The target is a bacterial DUF411 domain-containing protein.

Target sequence: MYKSLLLAVLAGTVSFSALATEQMTVYKSQYCGCCKTWIKHMEENGFEVKVVETEQLEPVKQQYGITPQLASCHTGVVNGYVVEGHVPAADVQKLLKEKPAIRGLTIPGMPQSAPGMDIPGQPYQVLSISNEGATKVWSSYPG

Starting minibinder: DEELREFLEIVKEQLKKYLEAVEKGDPSASDPRNKAIFKEIARRHSPKAQKLVEEFFEKYKYIDFGQQLYKIMKELEKRLQ

Here is the predicted structure of the unmutated complex.
């Protein structure tokens, strides 16, 4: 005689929440089409995305120390890190694994080959932003 | 200024069309030619429109075309009232 508990345990072996699925908040304009595509890229790579639509992105960017030179079309926040722009999911996963003492990551602007833009050819770099606002190369992509 | 009021209506119409494309998931919303086309519209309209669009597209080059149009719209509204 089998018990309903065994069926519930088998259904409960879906460890997606136990795989440390990270909730990311993404602030975006309702007028941003490429932001939707980037969010899908993140969701396909294990992130749970909460979208906050706002046309007042500058206060959010200011709160996280994102100057106009570092800014992109959307601002993501995950576990206290800022993720500015079209940062590949792999770089965000590395960030969350290593847990460096930094502000976050950025790809300034919207390079054509970054995730969510998806037009090959243009190289781009992901930059880390120190707590003091200095940047350095986190990763490089040939496009 | 009647010139700027006319251009504000042009910006509003373009933004409406863009928003409809974004809501439908239409890839035309991401067309890289959108900015060049709108810069030409502004250039043909007036020197003030051209200057405004060029300044805002450069200042806000980090955001999407639709976000840029929204900021231009708000600036025009501010100048007219």
């Amino acid at each position: 005689m089998y018990k309903s508990l065994l069926l519930a345990v088998l259904a409960g072996t879906v460890s997606f929440s136990a795989l440390a699925t990270e909730q990311m908040t993404v602030y975006k304009s309702q007028y941003c089409g490429c932001c939707k595509t980037w969010i899908k890229h993140m969701e396909e790579n294990g992130f749970e995305v909460k979208v906050v639509e706002t046309e007042q992105l500058e206060p959010v960017k200011q709160q996280y120390g994102i100057t106009p030179q570092l800014a992109s079309c959307h601002t993501g926040v995950v576990n206290g890190y800022v993720v500015e722009g079209h940062v590949p999911a792999a770089d965000v996963q590395k960030l969350l694994k290593e847990k460096p003492a930094i502000r976050g990551l950025t790809i300034p602007g919207m390079p054509q080959s970054a995730p969510g833009m998806d037009i090959p050819g243009q190289p781009y770099q992901v930059l880390s932003i120190s707590n003091e606002g200095a940047t350095k190369v986190w990763s490089s992509y040939p496009g | 200024d009647e010139e700027l009021r006319e251009f504000l209506e042009i910006v509003k119409e373009q933004l409406k069309k863009y928003l409809e494309a974004v809501e439908k998931g239409d890839p035309s919303a991401s067309d890289p030619r959108n900015k060049a086309i709108f810069k030409e519209i502004a250039r043909r309209h007036s020197p003030k429109a051209q200057k405004l669009v060029e300044e805002f597209f450069e200042k806000y080059k980090y955001i999407d075309f639709g976000q840029q149009l929204y900021k231009i719209m708000k600036e025009l509204e501010k100048r007219l009232q």

All structures, and all verdicts on whether binding improved, weakened or held steady, came from computation rather than measurement.

The first step was Y18I/Q67L. Y18, in the binder's first helix, lay against target Y31 and hydrogen-bonded to its backbone, while Q67, in the fourth helix, rested on target S29 and C32. The pair was expected to hurt binding, and the variant could not be placed reliably on the target. Neither new side chain can form hydrogen bonds, a plausible cost, but the two effects could not be separated.

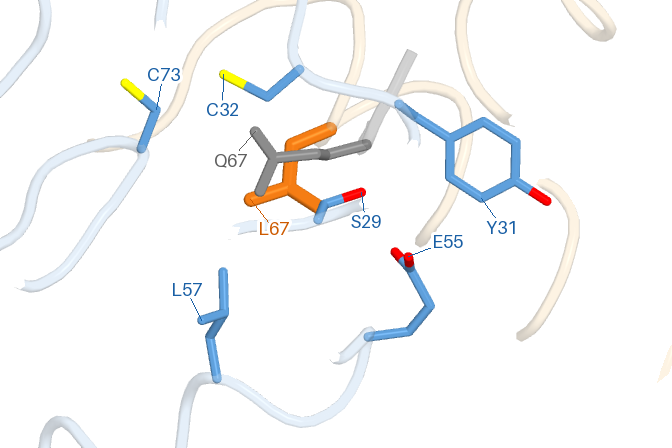
Q67L laid onto the parent's pose near target S29, Y31, C32 and C73, with the old side chain gray, the new one orange and target residues blue. Dashes in these pictures mark polar contacts in a single prediction; the text follows the consensus of the predictions, so the two can differ.

Y60K/G66V altered two binder residues at the edge of the interface: Y60 in the third helix grazed target E58, and G66 in the fourth grazed target Y31. This was expected to hurt badly, and no dependable complex emerged. Such light contacts do not explain the loss, although a branched valine may have needed room that glycine did not.

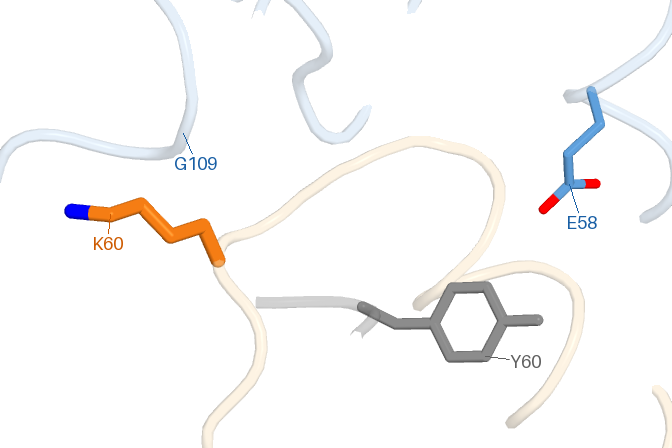
Y60K laid onto the parent's pose, with target E58 and G109.

Next came L19H/Y70V. The binder's L19, in the first helix, and Y70, in the fourth, both pressed on target Y31, and Y70 also reached target E55. The substitutions were expected to hurt, and the binding mode became uncertain. Making one partner of Y31 more polar and the other shorter may have loosened the packing around its ring.

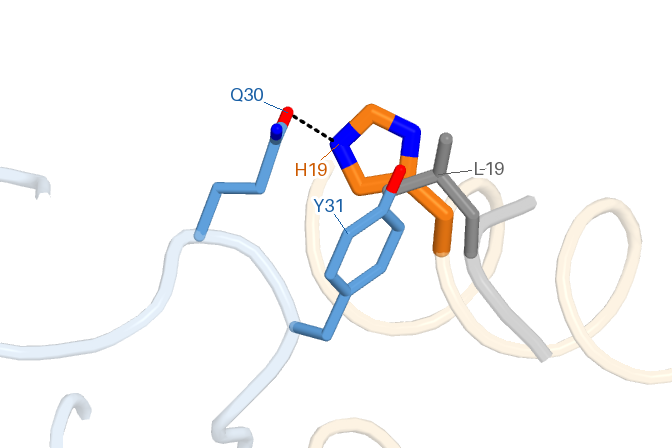
L19H beside target Q30 and Y31.

L19A/Y60K again replaced the leucine on target Y31 and the tyrosine that brushed target E58. Here too the prediction was that binding would be hurt, with no trustworthy pose. Alanine probably falls short of the Y31 ring, but Y60K had already appeared in an unfavorable pair and could have been responsible.

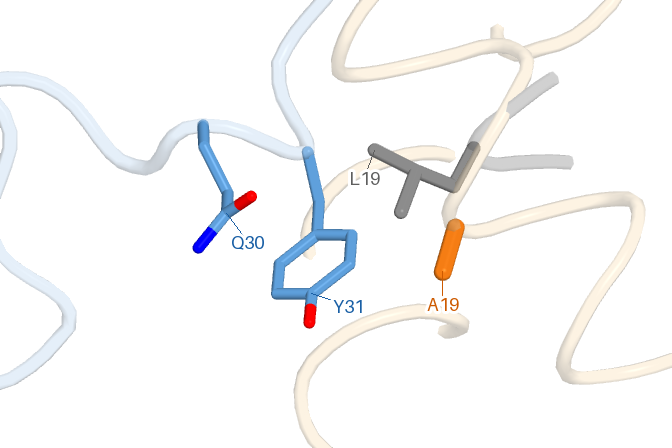
L19A laid onto the parent's pose, next to target Q30 and Y31.

Y70K/K71D changed neighbors in the binder's fourth helix, where Y70 touched target Y31 and E55 and K71 formed a salt bridge with target E58. The step was expected to hurt. No clear arrangement of the chains was found, but losing a ring beside Y31 and turning a positive charge negative near E58 were both plausible causes.

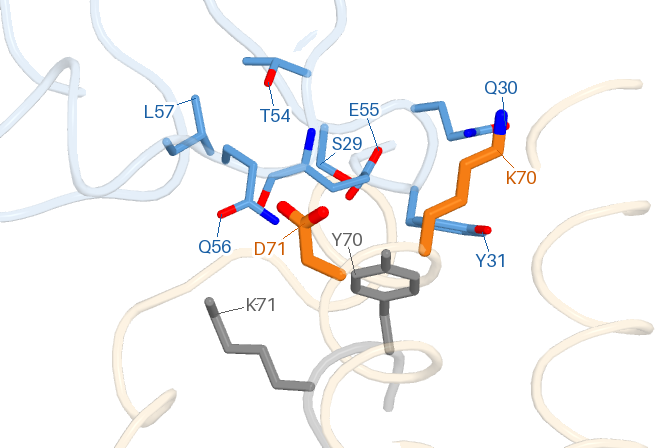
Y70K/K71D laid onto the parent's pose, near target residues including Y31, E55 and L57.

In Y62S/Q67G, the binder's Y62 was a loop residue that lay on target A71 and S72 and shared a backbone-to-backbone hydrogen bond with target C73. Q67 covered target S29 and C32. Shrinking both was expected to hurt, and it left the pose unresolved. Serine and glycine presumably offered too little surface to these two target loops.

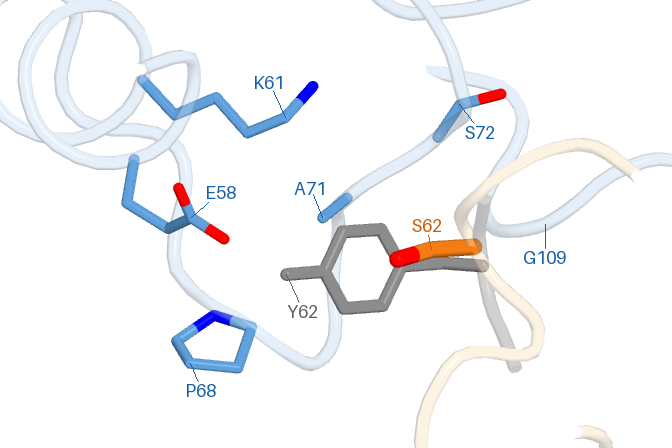
Y62S with target residues including P68, A71, S72 and G109.

Y62D then changed the same binder tyrosine alone, at its contact with target A71, S72 and C73. It was expected to hurt, and again gave no reliable complex. This single substitution showed that the side chain mattered to the prediction. Aspartate retains the backbone atoms for the C73 bond, but probably cannot replace the ring's broad, uncharged packing surface.

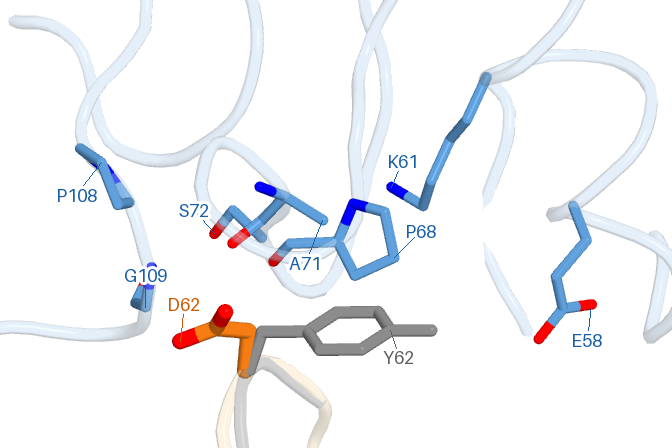
Y62D laid onto the parent's pose, with target residues including K61, P68, A71 and S72.

I63E/Y70M replaced the binder loop isoleucine that sat on target C73 and the tyrosine that met target Y31 and E55. The pair was expected to make little difference, so the starting design remained the parent sequence. E63 only skimmed target C73 and M110, and M70 kept the Y31 contact but not E55. Binder D64 gained a hydrogen bond to the backbone of target C34, while the K71 salt bridge disappeared. Gains and losses may have cancelled, but neither that bridge nor a ring at position 70 seemed indispensable.

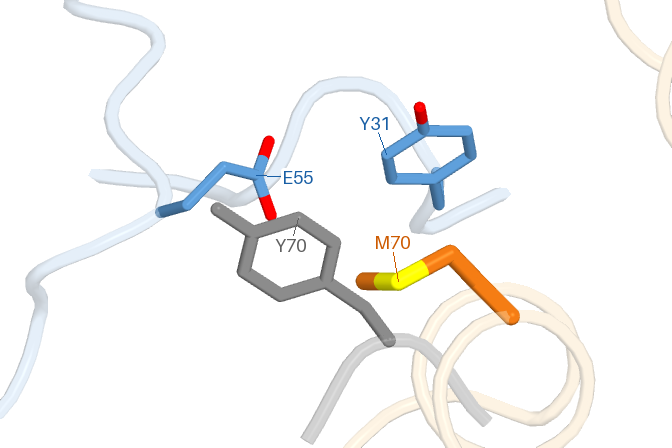
Y70M beside target Y31 and E55.

L19M was a single substitution of the first-helix leucine that leaned on target Y31. It was expected to help, and the variant became the parent sequence. M19 touched the same tyrosine, so no new partner accounted for the gain. Methionine is hydrophobic like leucine but longer and unbranched, and its flexible, sulfur-containing chain may have fitted the aromatic ring more closely.

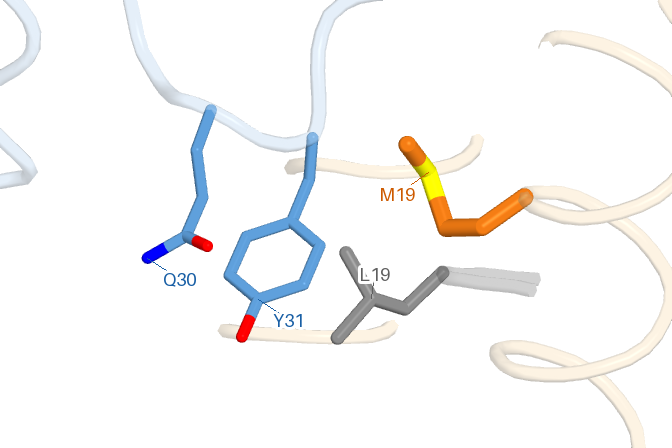
L19M next to target Q30 and Y31.

S30K/L76I involved a binder loop serine that just reached target I119 and a fourth-helix leucine with no lasting target contact. Binding was expected to stay about the same, and neither substitution was carried forward from this step. K30 brushed target T37 and the loop from G116 to I119, while I76 stayed out of the interface. Glancing contacts from a mobile lysine probably added little, even with the acidic target D118 nearby.

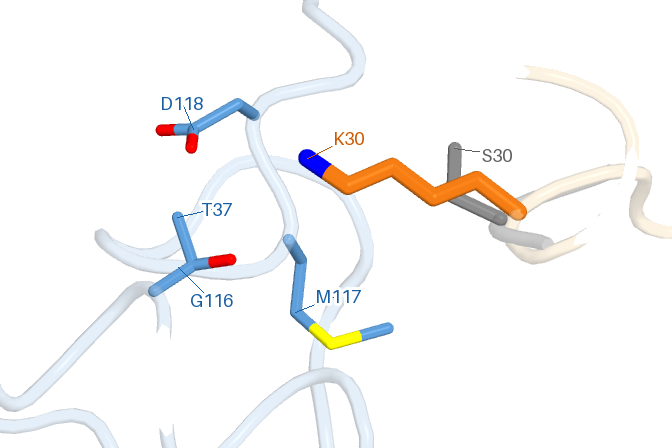
S30K with target T37, G116, M117 and D118.

P32G/I63L changed two binder loop residues, P32 resting on target I119 and I63 on target C73. Together they were expected to help, and both entered the parent sequence. G32 had no consistent contact, and L63 only lightly met target S72, C73 and M110, but binder Q67 acquired a hydrogen bond to the C73 backbone. The altered loops may have let the binder settle into a position that allowed this bond. Neither substitution could be credited alone.

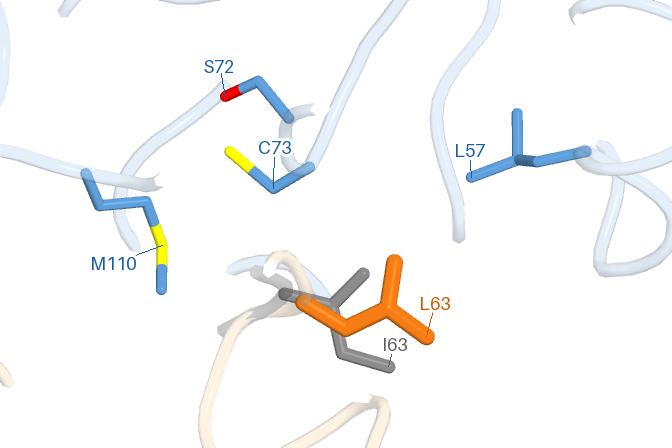
I63L among target L57, S72, C73 and M110.

L15Y replaced another first-helix leucine in contact with target Y31. This one substitution was expected to hurt severely, and the binder no longer had a well-defined place on the target. The site seemed to suit a compact hydrophobic side chain, and a rigid ring with a hydroxyl probably did not fit beside Y31.

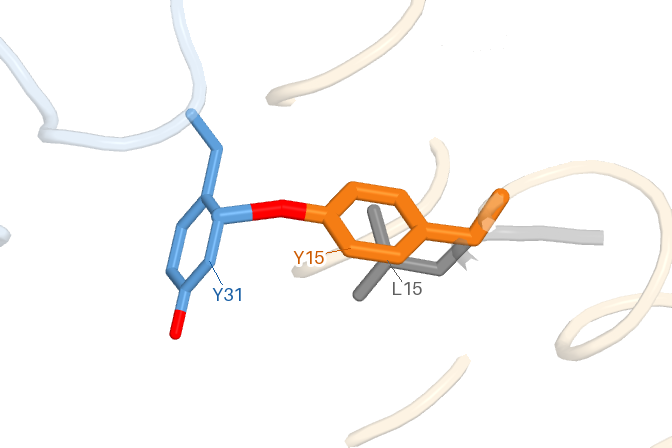
L15Y beside target Y31.

L15Q/M19F changed two binder residues a helical turn apart, both lying against target Y31. The combination was expected to hurt considerably. Q15 and F19 each still touched Y31, so simply keeping contact was not enough. A polar amide at 15 may have been a poor substitute for leucine, or phenylalanine at 19 too stiff and bulky to fit as methionine had.

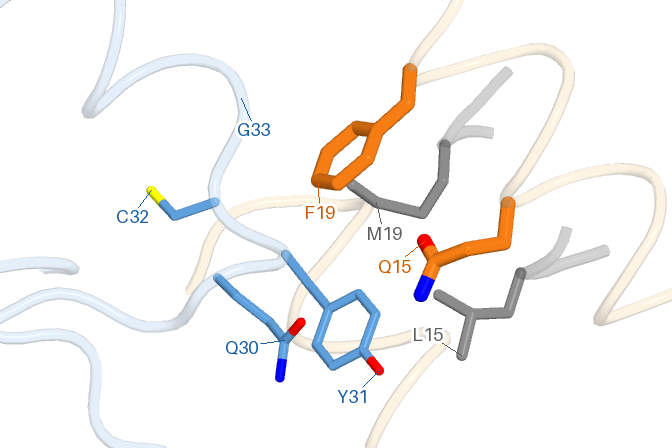
L15Q/M19F with target Q30, Y31, C32 and G33.

D64R/Q67K followed. In the parent sequence, loop residue D64 touched target C32 and C34 and hydrogen-bonded to the backbone of target G33, while Q67 lay on target S29 and C32 and bonded to the C73 backbone. The two basic residues were expected to hurt greatly, and no credible pose remained. Aspartate can accept a hydrogen bond from a backbone NH, which arginine's side chain cannot, and two long cations probably matched this cysteine-rich patch poorly.

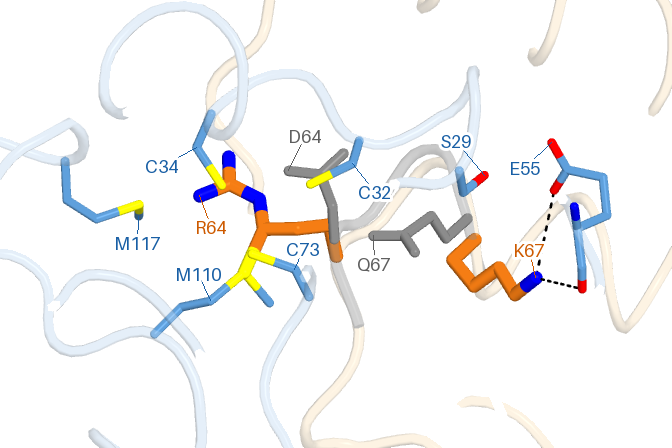
D64R/Q67K near target residues including S29, C32, C34 and C73.

S30K/Y70H paired the binder's loop serine, by then without a persistent target contact, with the tyrosine on target Y31 and E55. The step was expected to help, and both substitutions were kept in the parent sequence. K30 skimmed target G116 through I119, and H70 retained both of the tyrosine's partners. A smaller, polar ring may suit a spot between an aromatic and an acidic residue. The earlier neutral result with S30K pointed toward H70 as the cause, but that variant had a different parent and a different second substitution.

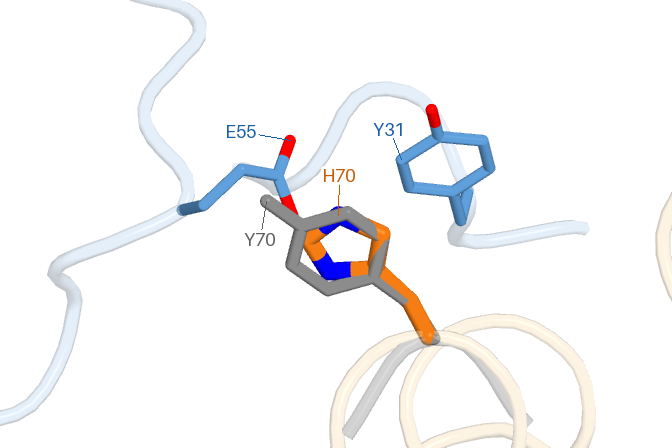
Y70H with target Y31 and E55.

Y62Q/D64N altered the binder loop in which Y62 covered target A71 and S72 and paired with the C73 backbone, and D64 touched target C32 and bonded to the G33 backbone. These substitutions were expected to hurt markedly. Q62 kept A71 and the C73 bond and added a hydrogen bond to the backbone of target G109, but lost S72. N64 touched target C32 and C34 without the G33 bond. The new hydrogen bond apparently could not make up for the missing ring, the missing carboxylate, or both.

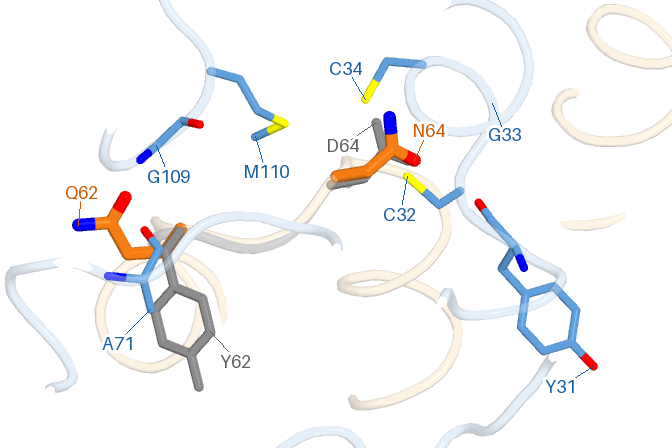
Y62Q/D64N with target residues including C32, G33, C34, A71 and G109.

L15W/H70S replaced two binder contacts with target Y31, the histidine also touching target E55. The pair was expected to hurt a great deal, and the complex could not be modelled with confidence. Tryptophan may have crowded position 15, as tyrosine seemed to, while serine was probably too short to reach Y31 from position 70.

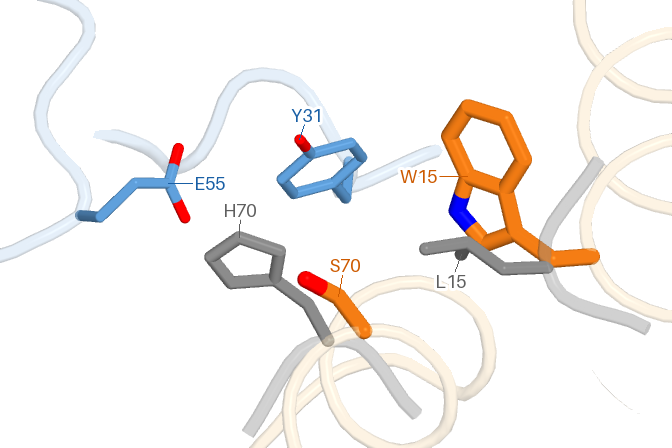
L15W/H70S beside target Y31 and E55.

M73I changed a residue in the binder's fourth helix that made no sustained contact with the target. It was expected neither to help nor to hurt appreciably, and was not adopted. I73 also stayed clear of the target, consistent with a tolerated exchange of hydrophobic residues outside the interface.

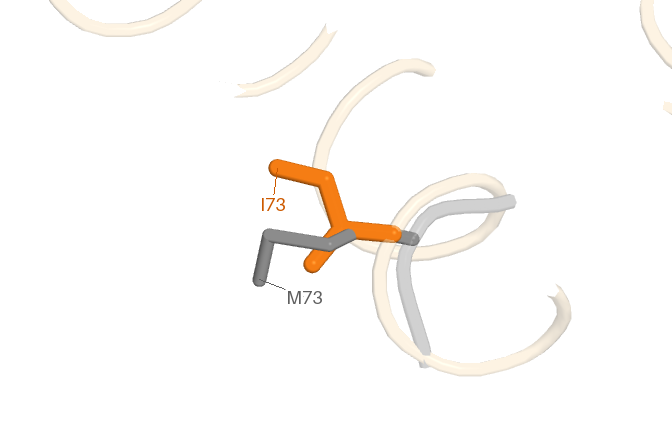
M73I, with no target residue close enough to be drawn.

The best design overall carried L19M/S30K/P32G/I63L/Y70H. It was predicted to bind far better than the starting design, with a confidently modelled interface.

Final sequence: DEELREFLEIVKEQLKKYMEAVEKGDPSAKDGRNKAIFKEIARRHSPKAQKLVEEFFEKYKYLDFGQQLHKIMKELEKRLQ

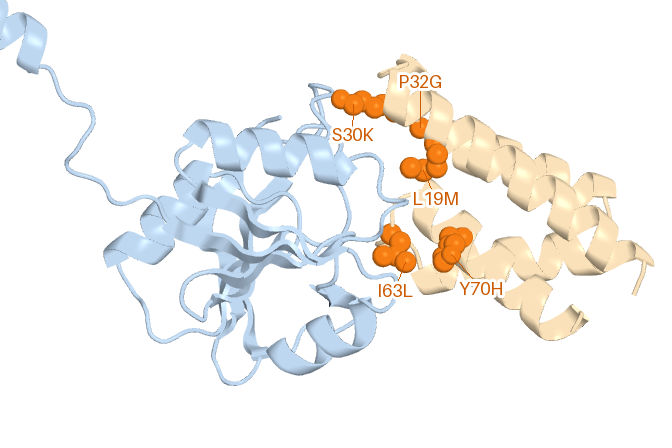
The whole final complex, with the target pale blue, the binder pale orange and side chains that differ from the start as orange spheres.

The predictions favored a binder that closely surrounded target Y31, using L15, M19, Q67 and H70, with V22, which was never varied, on the adjacent target G33. Position 15 did best with leucine, and every variant with a large ring or an amide there fared much worse. Position 19 favored flexible, hydrophobic methionine, the only gain traced to a single substitution. Position 70 seemed to need enough bulk to reach Y31: histidine was in the best design and tyrosine and methionine were workable, whereas valine, serine and lysine appeared only in unfavorable pairs.

The other favored feature was a set of hydrogen bonds to the target's backbone, supported by packing. Binder Y62 paired with target C73 through its main chain and laid its ring on target A71 and S72, and no smaller polar replacement was part of a favorable variant. Binder D64 bonded to target G33 and Q67 to target C73, both while touching target C32, although the evidence for keeping them came only from paired substitutions. Binder positions 30, 32 and 63 had room for change, and the salt bridge to target E58 appeared optional. On these predictions, the changes to avoid were large rings at 15, loss of the tyrosine at 62, paired positive charges at 64 and 67, and, less certainly, lysine at 60 or valine at 66.